Designing a minibinder against a putative acetyltransferase

A phenylalanine stands out on one strand of the target, a putative acetyltransferase from Gammaproteobacteria, with nonpolar side chains of a 68-residue minibinder gathered around its ring. None of the binders described here has been made or assayed, so every structure and outcome is a computed prediction.

Target sequence: MYLLTNDEMAFGFIVGVGNTANRNKHCMSLVIGLLQAVTGQGFGKELVNKLEGWAISHGYSRLELTVMQHNERAKRLYESCGFEVEGLKRHSLVVDGEYVNELYMSKLLTA

Starting binder: HRRMTAAEILERFYEAYRRGEISESNVTDEKMERLIRIAKELKLPANPEVSGPGFVIFMLMLKPPKSQ

Co-folded model of the target and the binder:
């Protein structure tokens, strides 16, 4: 059990968001982040593994995410976890006045 | 000291993101704002096993520093 107080900070997180409709209730999307000071040490993969285990035990068979196209560090993390690129989400963000693409990535849990 | 809610935890990470302190991540402003809204609307606790259907959060905790 995790207990946080006002004086404590976790160094990384992952959130899974599922769906309620019958046709997509097997899908879970995710958002993940680490404090920069602790990157490159396998903690991102640890978080994905925790979510994956939880998702499998709760009947999910597909994880999915989007990530900025140029974010090579995050893309490599997700590929190391077994995610694959499925497509390009063109001009889905504006960052500092410029259009940015995102990649659609997914992992099938029952493959 | 009281237990933080899911929304409070996400708000602290969002603050870190806005300071440029989050990496190895697919965080965006829109994603964080959406997650915080969901967590507030559902009054989700930090405990992932008590989260409502389709919302779960896991965290990695730093070990407490040695006090002396």
């Amino acid at each position: 059990m995790y207990l946080l107080t006002n004086d404590e900070m976790a160094f990384g997180f992952i959130v899974g968001v599922g769906n309620t409709a019958n046709r997509n209730k097997h899908c879970m999307s995710l958002v993940i982040g680490l404090l920069q000071a602790v990157t490159g040490q396998g903690f991102g993969k640890e978080l994905v593994n925790k979510l994956e285990g939880w998702a499998i035990s709760h009947g999910y068979s597909r994880l999915e995410l989007t990530v900025m196209q140029h974010n090579e560090r995050a893309k490599r993390l997700y590929e190391s976890c077994g995610f694959e690129v499925e497509g390009l989400k063109r001009h889905s963000l504006v960052v500092d006045g410029e259009y940015v693409n995102e990649l659609y990535m997914s992992k099938l849990l029952t493959a | 000291h009281r237990r933080m809610t899911a929304a409070e935890i996400l708000e602290r990470f969002y603050e870190a993101y806005r300071r440029g302190e989050i990496s190895e991540s697919n965080v965006t402003d829109e994603k964080m704002e959406r997650l915080i809204r969901i967590a507030k609307e559902l009054k989700l606790p930090a405990n992932p096993e008590v989260s409502g259907p389709g919302f779960v959060i896991f965290m990695l905790m730093l070990k407490p520093p040695k006090s002396q």

In the starting model, the binder's second strand runs along target residues 11 to 18, and its loop from Glu21 to Thr28 follows target residues 30 to 36. Each round makes replacements in the best design so far, and they are kept only if the prediction improves.

Problem 1. Binder Ser25 hydrogen bonds through its backbone to target Asn71, and binder Phe55, on the second strand, rests against target Val15 and Val17. What do S25R and F55T do together?

Solution. Predicted binding is reduced, and both are dropped. Arg25 reaches target Ile32 and Leu77 but lies near the positive Arg73, while Thr55 only grazes the target. Charge repulsion and lost nonpolar contact could each contribute.

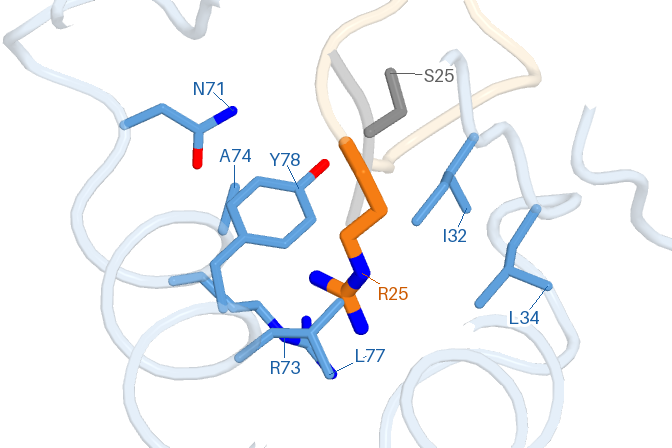
S25R, with the old side chain gray, the new one orange, and target residues including Ile32, Arg73 and Leu77 blue. Dashes in these pictures mark polar contacts in a single prediction; the text counts only contacts that most of the models share.

Problem 2. Binder loop residue Asn26 hydrogen bonds to the backbone of target Leu30, Ile32 and Thr66 and touches Val67 and Tyr78. Binder Leu62, past the second strand, touches target Phe11. How do N26P and L62E fare?

Solution. The pair comes out far behind in the prediction. Pro26 keeps only the contact with target Val67, while Glu62 forms a backbone hydrogen bond with target Met9. Proline has neither a side-chain amide nor a backbone NH to donate, a likely cause of the loss, though its effect is not isolated.

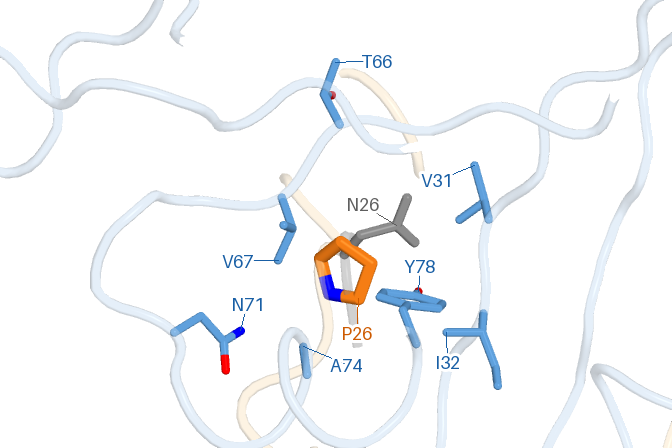
N26P among target Ile32, Thr66, Val67 and Tyr78.

Problem 3. In the binder loop, Ser23 pairs its backbone with target Leu34 and touches Gln36, while Ser25 bonds to target Asn71. What follows from S23N with S25Y?

Solution. This design is predicted to bind more weakly. Both backbone bonds survive, Asn23 shifts to target Thr39, and Tyr25 meets target Ile32, Leu34, Ala74 and Leu77. Some contacts elsewhere disappear and others form, leaving no clear explanation.

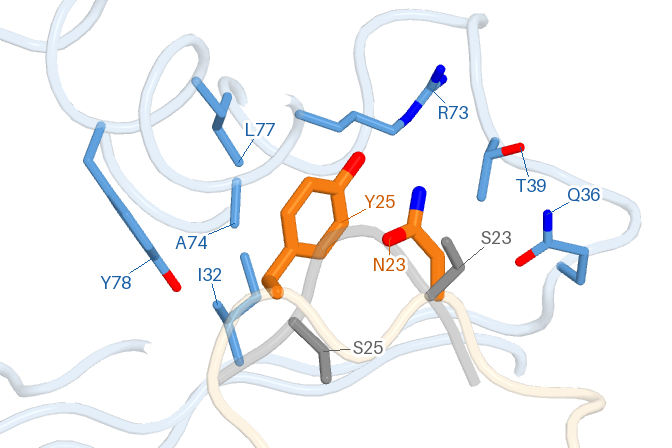
S23N and S25Y near target Ile32, Gln36, Thr39 and Leu77.

Problem 4. Arg12, in the binder's first helix, hydrogen bonds to the backbone of target Glu8 and leans on Met9. What does R12Y do?

Solution. Predicted binding is essentially unchanged, so arginine stays. Tyr12 touches target Leu4 and bonds to the backbone of Ala10, apparently trading one set of contacts for another of similar worth.

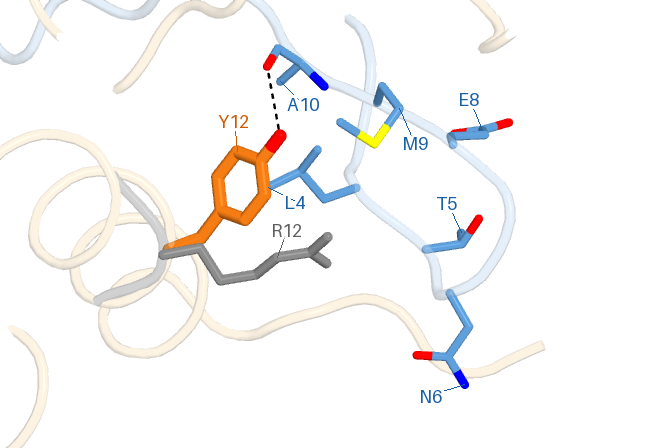
R12Y beside target Leu4, Glu8, Met9 and Ala10.

Problem 5. Binder loop residues Met4 and Gly54 make backbone hydrogen bonds with target Leu4 and Gly18, respectively, and the methionine also lies against target Leu4 and Thr5. What happens with M4L and G54T?

Solution. The pair is predicted to be harmless but brings no gain. The new leucine reproduces the methionine's contacts, and Thr54 keeps its bond while touching target Gly18. These backbone bonds seem to tolerate different side chains.

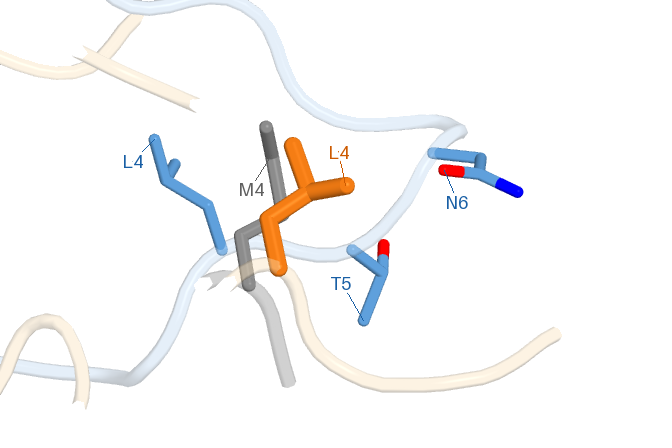
M4L next to target Leu4, Thr5 and Asn6.

Problem 6. Leu10, in the binder's first helix, touches target Phe13, and binder Asn26 bonds to the backbone of target Leu30, Ile32 and Thr66. What is the effect of L10G with N26L?

Solution. Predicted binding is greatly reduced. The binder cannot be placed reliably, so no new contacts can be read. Glycine removes a nonpolar side chain and may loosen the helix, while leucine cannot make asparagine's side-chain hydrogen bonds; either could be responsible.

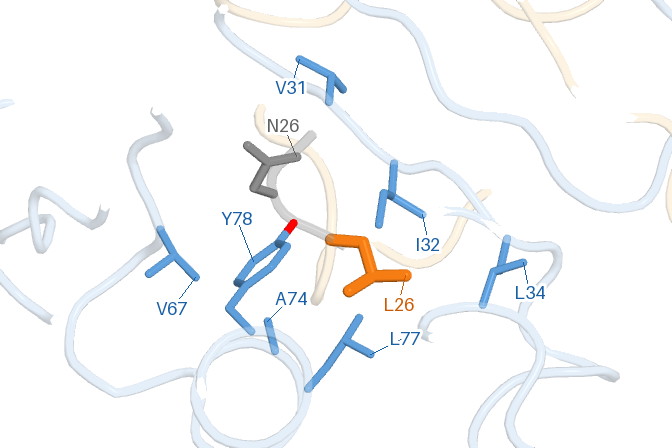
N26L with target Val31, Ile32, Val67 and Tyr78.

Problem 7. Binder Glu21 pairs its backbone with target Gln36. Binder Glu24 touches target Leu34, Thr39 and Arg73 and bonds to the backbone of Gly40. Where do E21K and E24D leave the design?

Solution. It comes out about level in the prediction, and neither is kept. Lys21 retains the backbone bond, which needs no particular charge. Asp24 keeps target Thr39 and forms a salt bridge with Arg73, perhaps offsetting its lost contacts.

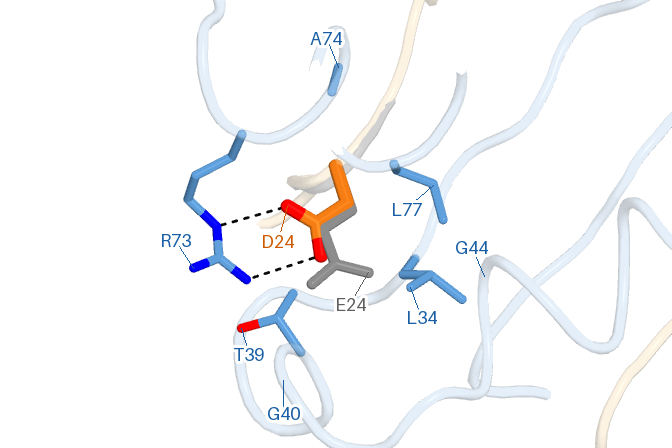
E24D near target Leu34, Thr39, Gly40 and Arg73.

Problem 8. Binder Ser23 bonds to the backbone of target Leu34 and touches Gln36, and binder Leu62 sits against target Phe11. What do S23L and L62K do?

Solution. Predicted binding is improved, and both enter the best design so far. Leu23 and Lys62 keep their predecessors' contacts. Elsewhere, binder Ser51 meets target Trp54 and binder Leu60 meets target Gly12, while other contacts lapse. Nothing here clearly explains the gain or assigns it to one replacement.

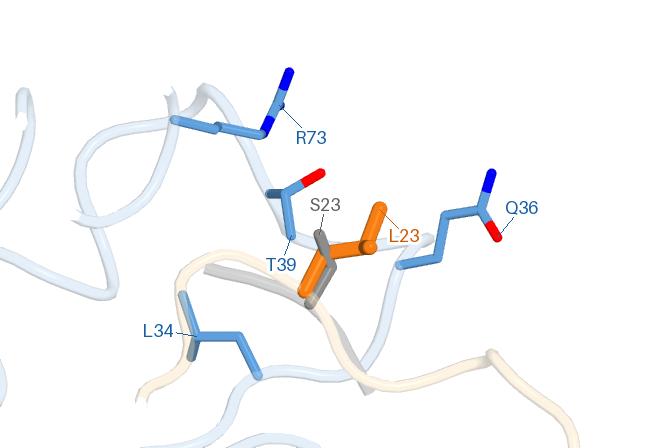
S23L beside target Leu34, Gln36 and Thr39.

Problem 9. In this new design, binder Glu24 has a salt bridge to target Arg73 along with its contacts to Leu34, Thr39 and Gly40. What does E24D do alone?

Solution. Predicted binding is about the same, and glutamate stays. The shorter Asp24 lets go of target Leu34 and Gly40 but holds Thr39 and the salt bridge, suggesting that charge matters more than reach.

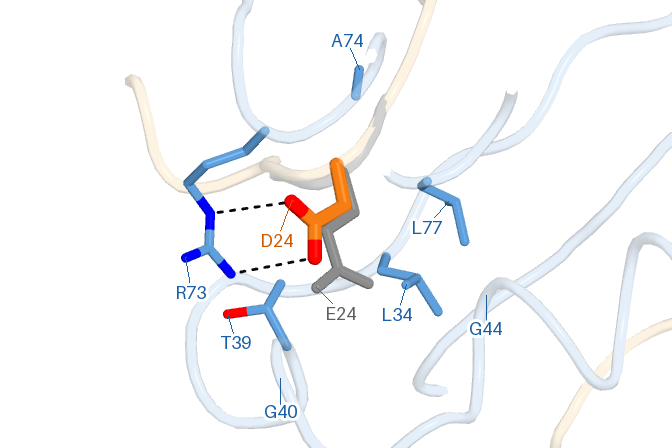
E24D with target Thr39, Gly40 and Arg73.

Problem 10. Binder Thr28, in the loop before the second helix, touches target Leu93. How does T28Y fare?

Solution. It is predicted to be harmful. Tyr28 keeps target Leu93 and adds Met68, so the contacts do not account for the loss. The bulky ring may be awkward for this loop to accommodate.

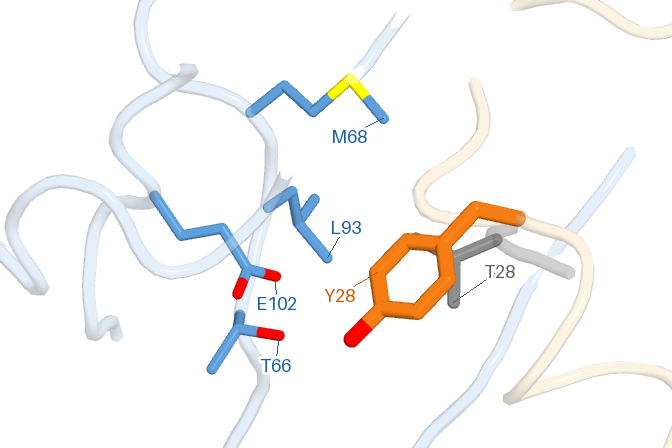
T28Y near target Met68 and Leu93.

Problem 11. The binder's own Phe13, in its first helix, lies against target Ala10, Phe11, Gly12, Phe13 and Leu35. What does adding a hydroxyl through F13Y do?

Solution. The variant is inferior by the score. Tyr13 hydrogen bonds to the backbone of target Ala10 and Gly12 and touches Met9, but leaves Phe11 and Leu35. The new bonds may not repay the cost of taking a hydroxyl out of water.

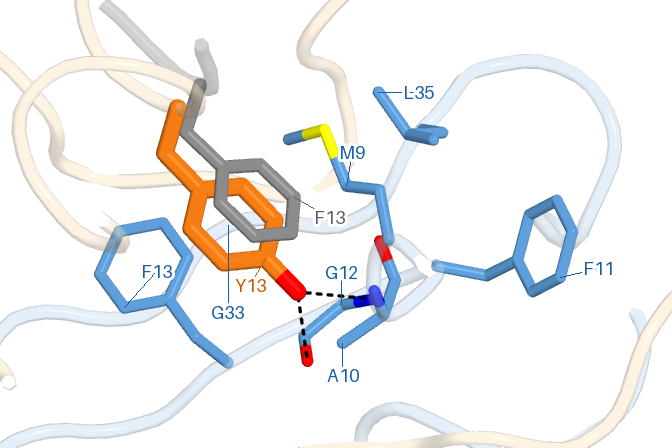
F13Y among target Ala10, Phe11, Gly12, Phe13 and Leu35.

Problem 12. Binder Phe13 occupies that same nonpolar patch, and Glu49, on the binder's first strand, only brushes target Trp54. What if F13Y comes with E49Q?

Solution. Predicted binding is again reduced. Tyr13 bonds to target Gly12 and this time keeps Leu35, but still loses Phe11, while Gln49 remains at the margin. Together with the previous round, this points to the tyrosine.

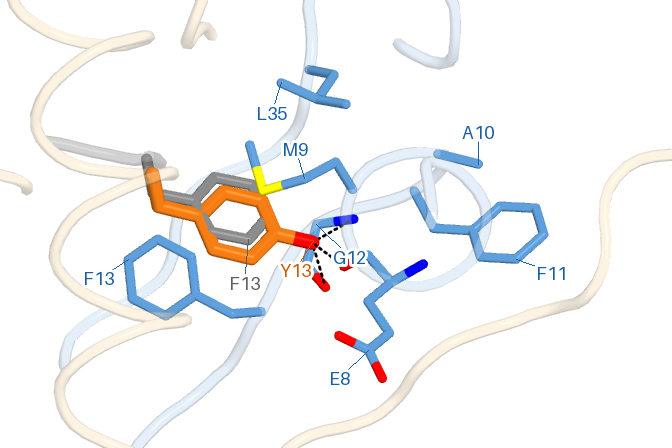
F13Y with target Met9, Gly12, Phe13 and Leu35.

Problem 13. Val56, on the binder's second strand, pairs its backbone with target Gly16 and touches Trp54. What is the effect of V56G?

Solution. The design is predicted to bind more weakly. Gly56 loses both interactions and only skims the target, and binder Phe58 parts from target Lys50. Branched valine favors a strand, so flexible glycine probably lets this stretch fray.

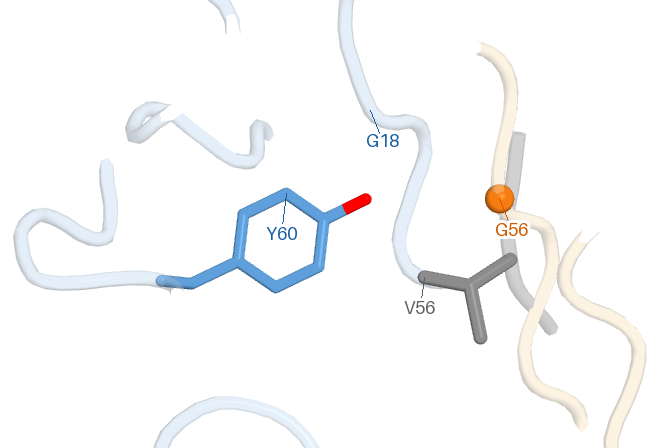
V56G, with the old binder laid onto the new pose, near target Gly18 and Tyr60.

Problem 14. Binder Leu23 pairs its backbone with target Leu34 and rests on Gln36. What does L23G do?

Solution. It is predicted to be helpful and joins the best design so far. Gly23 keeps the bond to target Leu34, and its backbone now also hydrogen bonds to Gln36. Every residue tried here makes the Leu34 bond, so the position seems to work through its backbone, which glycine may free to settle more favorably.

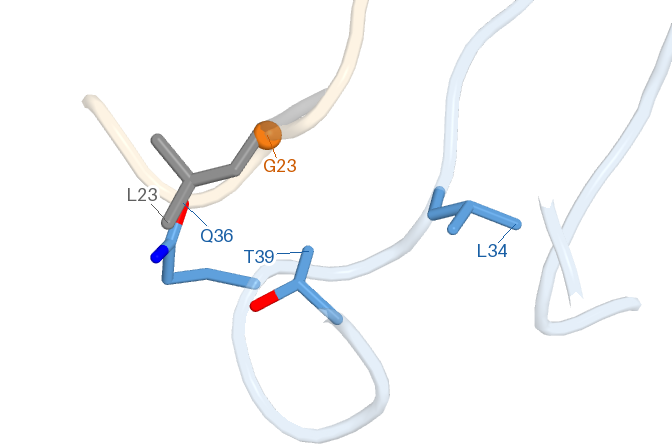
L23G beside target Leu34, Gln36 and Thr39.

Problem 15. Binder Glu24 still contacts target Leu34, Thr39, Gly40 and Arg73, and binder Met61, just past the second strand, touches target Ala10. How do E24D and M61K fare together?

Solution. They come out behind in the prediction. Both new residues keep the old contacts, but binder Met4 loses target Asn6 and binder Ser25 loses a hydrogen bond to target Ile32. Since E24D is tolerated in earlier rounds, suspicion falls on placing lysine's charge against a nonpolar residue, though M61K is not tried alone.

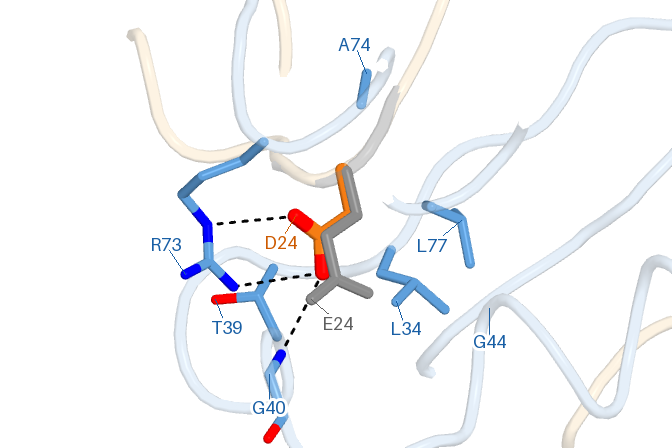
E24D amid target Leu34, Thr39, Gly40 and Arg73.

Problem 16. Pro64, in the binder's tail, makes no lasting contact with the target. What does P64V do?

Solution. Predicted binding is effectively unchanged, and proline stays. Val64 pairs its backbone with target Asp7 and touches Asp7 and Met9, while binder Met4 loses target Asn6. Contacts at this edge may be worth little, or may cancel out.

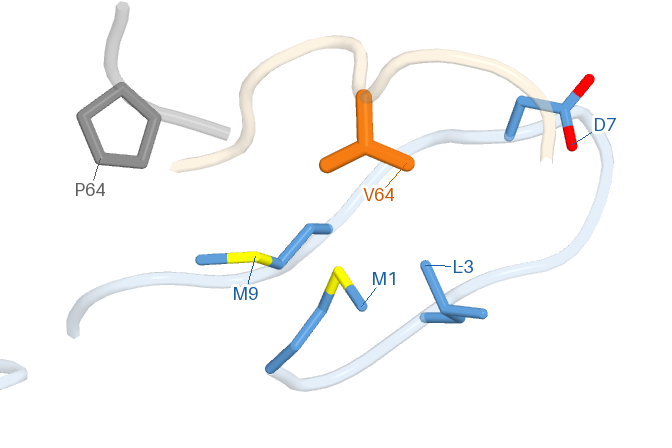
P64V, with the old binder laid onto the new pose, near target Asp7 and Met9.

The best design overall comes from round 14. It differs from the start by S23G and L62K and is predicted to bind more tightly, with a confidently modelled interface.

Final binder: HRRMTAAEILERFYEAYRRGEIGESNVTDEKMERLIRIAKELKLPANPEVSGPGFVIFMLMKKPPKSQ

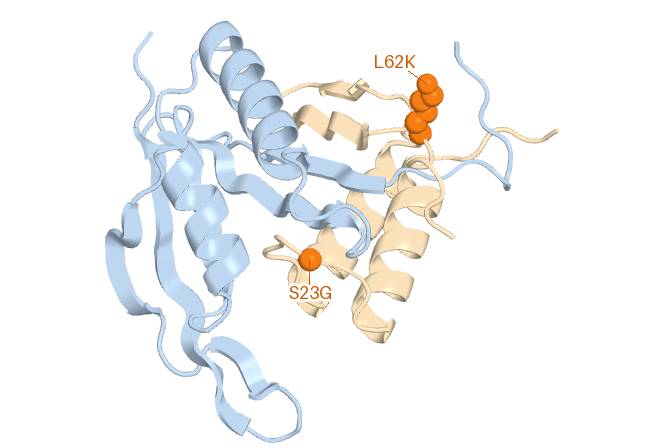
The whole final complex, with the target pale blue, the binder pale orange, and the side chains that differ from the start as orange spheres.

The predictions favor a binder that pairs with this target's backbone in two places. One is the second strand, which suits nonpolar side chains: binder Val56 against target Trp54, binder Phe58 against target Ile14, Leu51 and Trp54, and binder Leu60 against target Phe11, Phe43 and Leu47. Only Val56 among these is probed by a replacement. The other is the binder loop, where the predictions favor glycine at 23, accept either acidic residue at 24 facing target Arg73, and appear to depend on the amide of Asn26.

Binder position 13 prefers phenylalanine to tyrosine, and in the model it joins binder Leu10, Val27 and Met32 around target Phe13. Binder Lys31 adds a salt bridge to target Glu102, and binder Lys62 is supported only as part of a pair.

In the binder, the predictions argue against glycine at 56 and tyrosine at 13 or 28. Less certainly, because the replacements come in pairs, they argue against losing Asn26, Leu10 or Phe55, putting a large residue at 25, or putting lysine at 61. They favor preserving the backbone pairing and the nonpolar contacts around it over simply adding more contacts.